# Mutating a nanobody against a cyanobacterial aspartate kinase

The starting design is a 118-residue nanobody modelled against an aspartate kinase, or possibly one domain of it, from an unclassified member of the Cyanobacteriota.

Target: MSLIIQKYDQAYLESVEKIRTVASHICQTVKAGNSVVVVAPVMAEMTARWIGFADEISTNSYLRERNMIIAAGEQVAIALLSMALQELGQPAISLTNYQIGIITEAEYMDPLSLNIQTERIERYLNEEKVVVLTDFHNLTTTENIEIWPLEQGVIDASTDAFIIALSAKLQANHCEIYTDKCGLFTAYPQILPNIRL

Starting design: QVQLQESGGGLVQAGGSLRLSCAASGSTLKYYTAGWYRQAPGKEREFVAAITWNDKTNYADSVKGRFTISRDNAKNTVYLQMNSLKPEDTAVYYCAVRNIFRPYEVYWGQGTQVTVSS

Predicted complex (target, then binder):
């Protein structure tokens, strides 16, 4: 029995039909003898509408507030994916960053140094549930950049760094990153090594 | 994750036109803000034009009225139509995109040379 972490790009959850397809794929992964943790993207269309409201309010990022909007869009996505899994007969539960103990007070935090409290995740995995998570969102940053036009030099930690940190903390066998160009079942996902901190 | 390939640069006489293209692979640009930047030798990179995911545009004052940014999501491509070119438009032009759901992640192309002769 191995633990696999799967991360899906927003193209995979942009409709109910696609959510059902992803749920079916996860069920197949479980039936192959794996425990699964999923990191899900936003519900893209509705979240983009909310980002549009933020853009009407300001051309500045207000990154903390924008991350809060993005996190809300991911919370919707993980709830719907969890429901879709359960409709297929696969026990599942959704958890937010706060529910897995990620509480940060730093302006910027390296995801590899995150204090992820894995006990709740491991408990649900031992109950044979798929655990469905949001991505990491730094809700303490006060950084404010021009989001349009694209200003020079704003390069941040990759969103993959959260997956690496999570994989290390849970001692996952590997991580599978599903992107738009690869499709769900026709390409090899990006495999990230297990990193011990 | 997103790979960008610029094309359409070259040598053109002052007053001429060029159309730059920025083709993306690896992900759809549907939820990306895209822009064009340029860097002349010995100068810092500067903003030229941007188009948001919902098609709002912005231009640097130096190019307003002469340049038009557009996008075609079906072709996953961003365009810069450059008219009434001047020698001071000579630079390497870079395409950049940012996903609106991951605002820290910016992807850049390798650039295409535009040279405007007098």
């Amino acid at each position: 029995m191995s633990l696999i972490i799967q991360k899906y790009d927003q193209a995979y959850l942009e409709s109910v039909e696609k959510i059902r397809t992803v749920a079916s794929h996860i069920c197949q992964t479980v039936k192959a003898g794996n425990s699964v943790v999923v990191v899900a993207p936003v519900m893209a269309e509705m979240t983009a509408r909310w980002i549009g409201f933020a853009d009407e309010i300001s051309t500045n990022s207000y990154l903390r507030e924008r991350n809060m909007i993005i996190a809300a869009g991911e919370q919707v996505a993980i709830a719907l994916l969890s429901m879709a899994l359960q409709e297929l007969g696969q026990p599942a539960i959704s958890l937010t960053n706060y529910q897995i103990g990620i509480i940060t007070e730093a302006e910027y935090m390296d995801p590899l140094s995150l204090n992820i409290q894995t006990e709740r995740i491991e408990r649900y995995l031992n109950e044979e549930k798929v655990v469905v998570l949001t991505d990491f969102h730094n809700l303490t940053t006060t950084e404010n950049i021009e989001i349009w036009p694209l200003e020079q030099g704003v390069i941040d930690a990759s969103t993959d760094a959260f997956i690496i940190a999570l994989s290390a903390k849970l001692q996952a066998n590997h991580c599978e990153i599903y992107t738009d160009k690869c499709g769900l079942f026709t390409a090899y996902p990006q495999i990230l090594p297990n990193i011990r901190l | 994750q997103v790979q960008l390939q610029e094309s359409g640069g070259g040598l053109v006489q002052a007053g001429g036109s060029l159309r730059l293209s920025c083709a993306a692979s690896g992900s759809t640009l549907k939820y990306y803000t895209a822009g064009w930047y340029r860097q002349a030798p010995g100068k810092e990179r500067e903003f030229v034009a941007a188009i948001t995911w919902n098609d709002k545009t912005n231009y640097a004052d130096s190019v307003k009225g002469r340049f038009t940014i557009s996008r075609d999501n079906a072709k996953n491509t961003v365009y810069l139509q450059m008219n009434s070119l001047k020698p001071e438009d000579t630079a390497v032009y870079y395409c950049a995109v940012r996903n609106i759901f991951r605002p820290y992640e910016v992807y850049w192309g390798q650039g295409t040379q535009v040279t405007v002769s007098s």

Numbering runs sequentially along each chain, without an antibody numbering scheme. All structures, and the effect of every sequence change, come from computational prediction rather than measurement.

The binder's Y31 (CDR1), W53 (CDR2) and I100 and F101 (CDR3) gather around A48 in a target helix. Binder A50, T52 and N58 meet W148 in a target loop, while framework residues Y37 and F47 reach the neighboring L150 and P149. Each round mutates the working design, the best one so far.

## Round 1: F101->E

Binder F101 touches target Q10, V42, A44, T47 and A48. Does F101->E impair binding?

Result: Yes, predicted binding is severely impaired. The model cannot place the variant with confidence, probably because a charged carboxylate suits this largely nonpolar patch poorly.

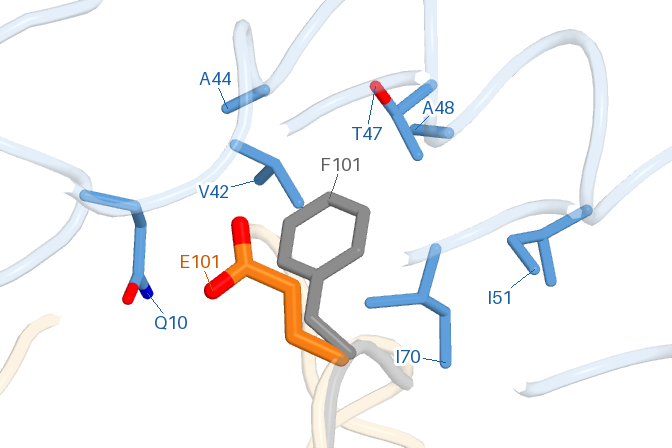
F101->E overlaid on the earlier pose near target V42, A44 and A48, with the old side chain gray, the new one orange and target residues blue. Only one of the repeated predictions is pictured each time, with dashes for its possible hydrogen bonds; the description keeps to bonds found in a majority of the models.

## Round 2: R98->K/F101->N

In CDR3, R98 hydrogen-bonds to the backbone of target E146 and touches L150, while F101 covers the patch around A44. Is R98->K/F101->N a better or a worse binder?

Result: A much worse one, by prediction. No reliable pose emerges. Lysine keeps the charge while asparagine gives up the ring, making position 101 the likelier cause, though the effects cannot be separated.

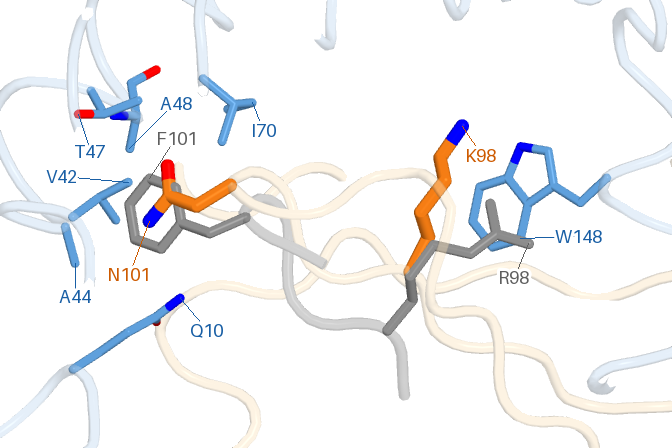
R98->K/F101->N with target V42, A44, A48 and W148.

## Round 3: W53->H

Binder W53 rests against target A48. What's the verdict on W53->H?

Result: Favorable: predicted binding improves, and this becomes the working design. H53 keeps the A48 contact, hydrogen-bonds to that residue's backbone and also reaches I51. The smaller, polar ring seems to fit the helix more closely. Elsewhere, binder W108 gains target Q152, and binder N58 loses W148.

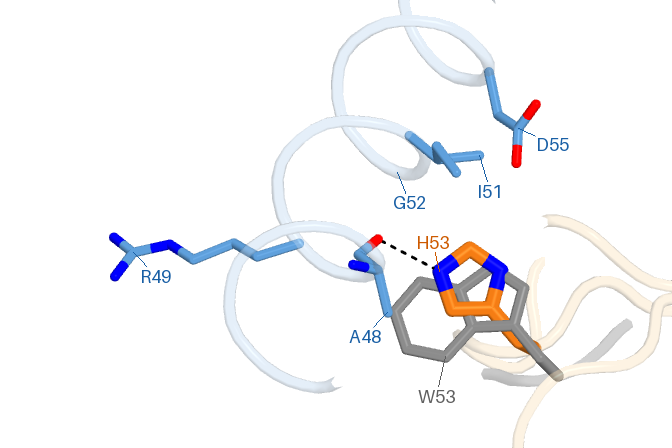
W53->H with target A48, I51 and G52.

## Round 4: A50->Y/D55->G

In CDR2, A50 touches target W148, and the binder's D55 has no consistent partner. Does A50->Y/D55->G weaken binding?

Result: No, it improves modelled binding, and both mutations join H53 in the working design. Y50 lies against W148 and G55 makes no lasting contact, while binder Y104 and W108 lose target D156 and Q152, respectively. Tyrosine may cover more of the tryptophan, or glycine may relax the loop; neither is tested alone.

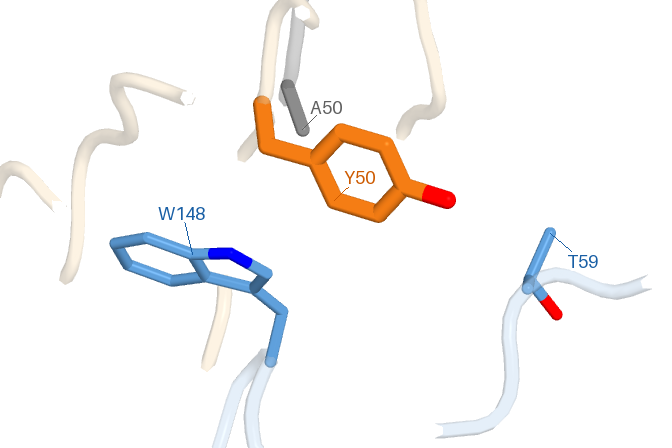
A50->Y with target T59 and W148.

## Round 5: F101->I

In the working design, F101 touches target Q10, V42, A44, T47, A48 and I51. Does F101->I make a better or a worse binder?

Result: A far worse binder is predicted. I101 retains only V42 and A44. Being hydrophobic is apparently not enough, as a branched chain cannot span what the flat ring covers.

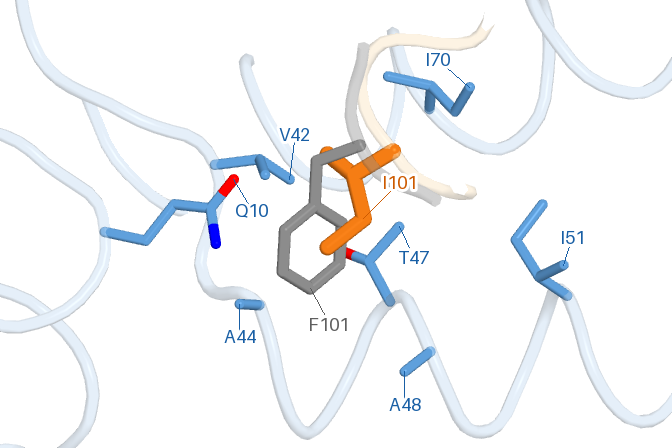
F101->I with target V42, A44, T47 and A48.

## Round 6: A96->H/F101->Y

Binder A96, in CDR3, only grazes target W148, and F101 sits against the helical patch. What's the verdict on A96->H/F101->Y?

Result: Strongly unfavorable, with much weaker predicted binding. The variant finds no dependable pose. Histidine may crowd the interface, or tyrosine's hydroxyl may be awkward to bury; this pair cannot show which.

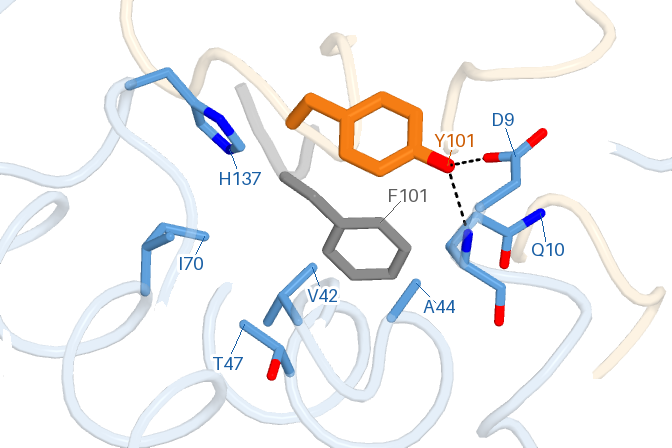
F101->Y with target Q10, V42, A44 and I70.

## Round 7: R98->Y

Binder R98 now lies against target W148. Does R98->Y impair binding?

Result: Yes, modelled binding is impaired. Y98 still touches W148, and binder R102 gains a salt bridge to target D135, so the contacts do not explain the decline. Arginine's positive charge may suit the tryptophan ring better.

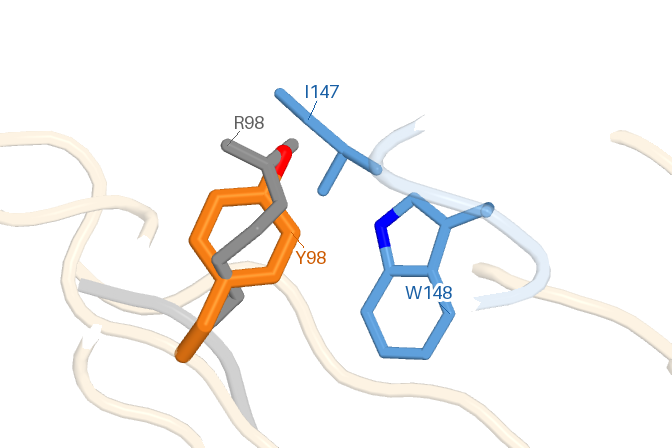
R98->Y with target I147 and W148.

## Round 8: E105->W

Binder E105, in CDR3, just brushes target I155. Is the binder better or worse with E105->W?

Result: Worse, according to the prediction. W105 meets target D156 and A157, but the pose shifts. Accommodating the bulky ring may disturb the fit elsewhere.

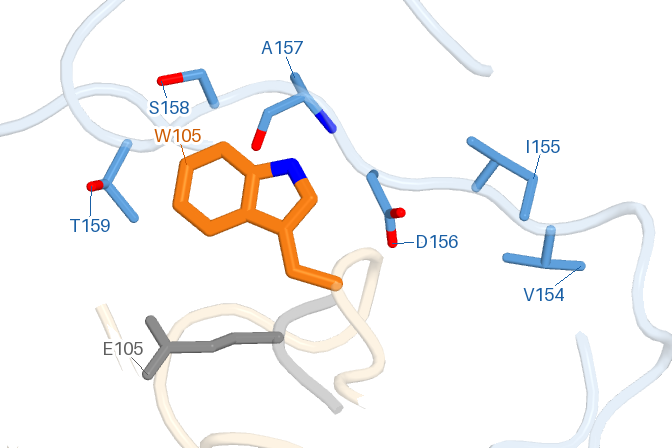
E105->W with target I155, D156 and A157.

## Round 9: T33->F

Binder T33, in CDR1, contacts target W148. What's the verdict on T33->F?

Result: Unfavorable, with weaker computed binding. F33 keeps W148 and adds target D55 and I147, so lost contacts are not the explanation. The ring may crowd the site or shield the aspartate from water.

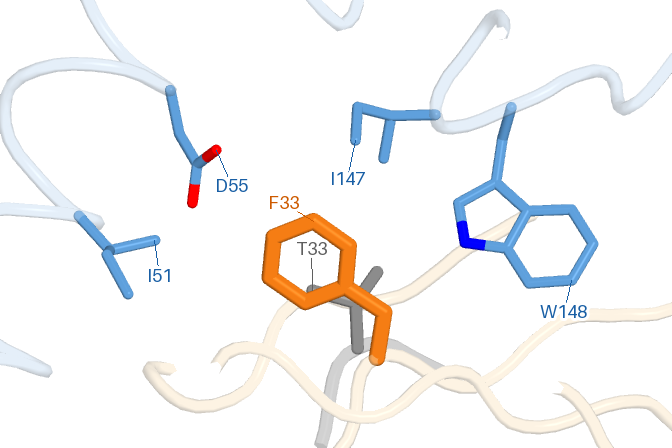
T33->F with target D55, I147 and W148.

## Round 10: F101->R

Binder F101 spans the target surface from V42 to I51. Does F101->R harm binding?

Result: Yes, predicted binding falls sharply. The model settles on no clear pose. Arginine is large, but its charge probably suits this patch no better than glutamate's.

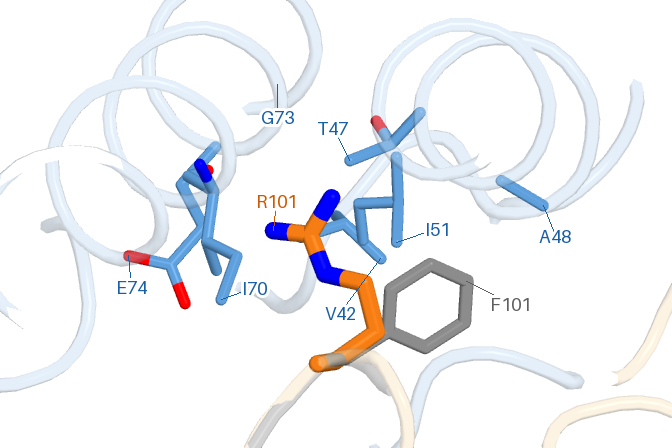
F101->R overlaid on the earlier pose near target V42, T47, I70 and E74.

## Round 11: I100->N

Binder I100 sits against target A48 and I51. Does I100->N give a better or a worse binder?

Result: A much worse binder in the model. N100 keeps I51 but loses A48. A polar amide of similar size seems a poor partner for these hydrocarbon side chains.

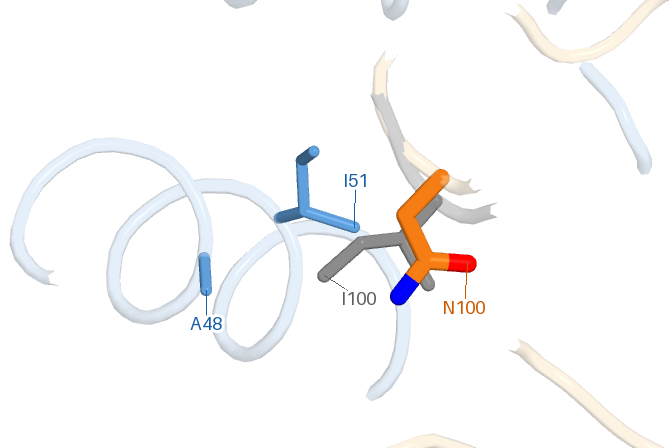
I100->N with target A48 and I51.

## Round 12: F101->V

The ring of binder F101 contacts target V42, A44 and their neighbors. What's the verdict on F101->V?

Result: Very unfavorable, with far weaker binding expected. The pose becomes uncertain. Valine, shorter even than isoleucine, presumably leaves much of the patch uncovered.

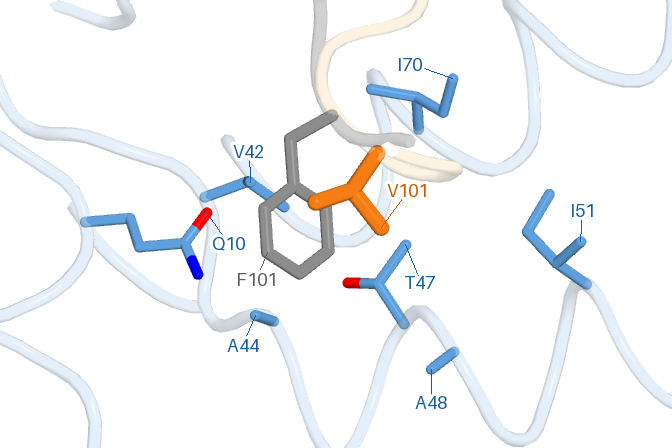
F101->V with target V42, A44, T47 and A48.

## Round 13: T52->R

Binder T52, in CDR2, touches the target's D55. Does T52->R impair binding?

Result: Yes, predicted binding is greatly impaired. R52 keeps that contact and adds a salt bridge to the same aspartate, so the contacts leave the loss unexplained. The long side chain may be too much for the space.

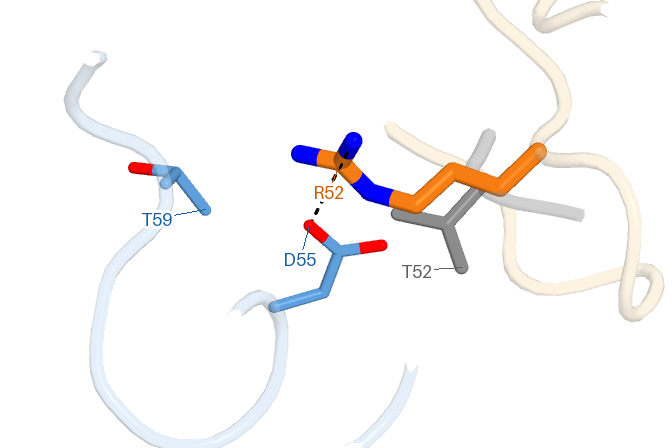
T52->R with target D55 and T59.

## Round 14: H53->W/F101->L

Binder H53 touches target A48 and I51 and hydrogen-bonds to the A48 backbone, while F101 covers the adjoining patch. Is H53->W/F101->L a better or a worse binder?

Result: A far worse one, as modelled. W53 touches only A48, without the hydrogen bond, and L101 keeps just V42, A44 and T47. Both probably contribute, since one undoes the gain of round 3 and the other removes the ring.

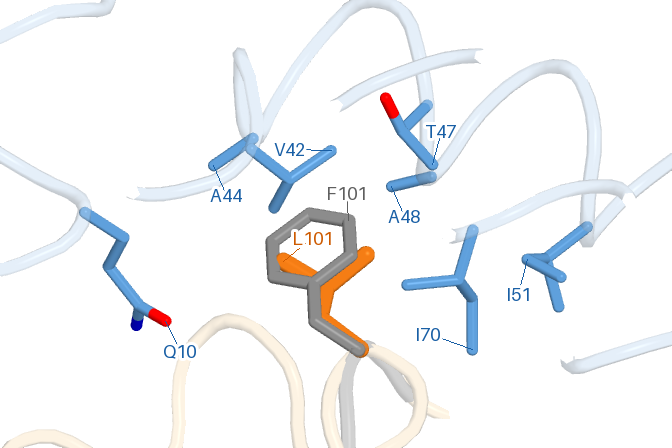
F101->L with target V42, A44, T47 and A48.

## Round 15: I100->S

Binder I100 makes nonpolar contact with target A48 and I51. What's the verdict on I100->S?

Result: Strongly unfavorable: predicted binding is much weaker. No trustworthy pose is found. Serine is likely too small and polar to cover these helix residues.

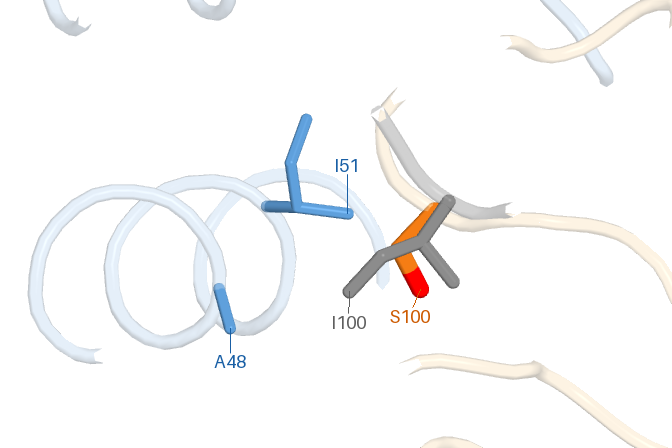
I100->S with target A48 and I51.

## Round 16: F101->S

Binder F101 reaches target Q10 as well as the patch around A44. Does F101->S weaken binding?

Result: Yes, computed binding drops steeply. The model cannot dock the variant reliably, plausibly because serine removes nearly all of the ring's nonpolar surface.

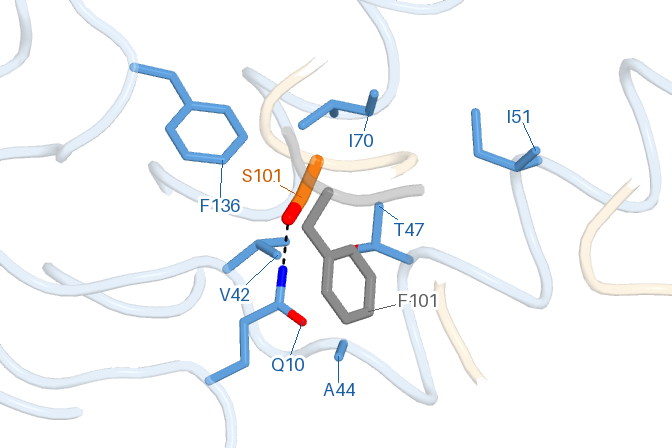
F101->S with target Q10, V42, A44 and T47.

## Round 17: I100->Y

Binder I100 lies beside target A48 and I51. Does I100->Y make the binder better or worse?

Result: Much worse, by prediction. The variant has no well-defined pose. Tyrosine may be too bulky, which with the asparagine and serine results suggests that both size and nonpolar character matter here.

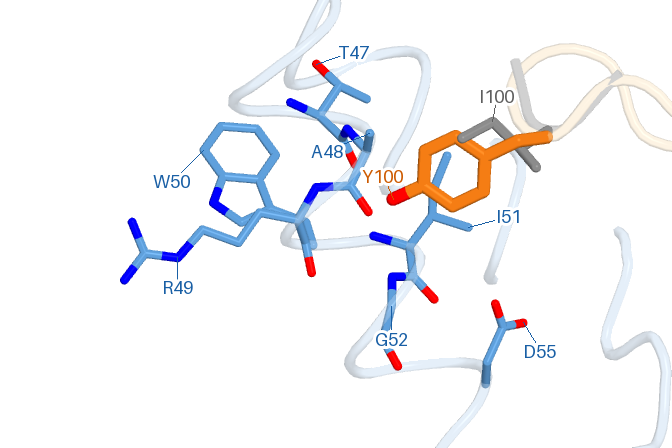
I100->Y overlaid on the earlier pose near target A48, I51 and G52.

## The final design

The best design overall comes from round 4 and carries A50->Y/W53->H/D55->G. It is predicted to bind far better than the starting design, although confidence in its interface is only moderate.

Final design: QVQLQESGGGLVQAGGSLRLSCAASGSTLKYYTAGWYRQAPGKEREFVAYITHNGKTNYADSVKGRFTISRDNAKNTVYLQMNSLKPEDTAVYYCAVRNIFRPYEVYWGQGTQVTVSS

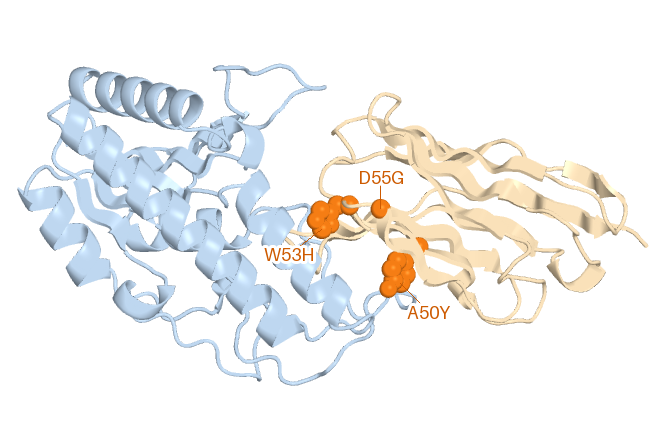
The final complex, with the target pale blue, the binder pale orange and side chains that differ from the start as orange spheres.

## What this target wants

The predictions favor a close, mostly nonpolar fit to the target helix bearing A44, T47, A48 and I51. Binder position 101 does best with phenylalanine: every variant replacing it fares far worse, although asparagine, tyrosine and leucine appear only alongside other mutations. Position 100 favors a medium-sized hydrophobe, isoleucine, over polar or bulky residues. At 53, histidine, which hydrogen-bonds to the helix backbone, is preferred to tryptophan.

Target W148 forms a second focus, surrounded by binder T33, Y37, Y50 and R98. The predictions favor arginine over tyrosine at 98, and Y50 together with G55.

They disfavor charge at 101 and the larger side chains tried at 33, 52 and 105. Those three each add contacts, in one case a salt bridge, yet weaken predicted binding, so a new contact alone is no sign of a better design.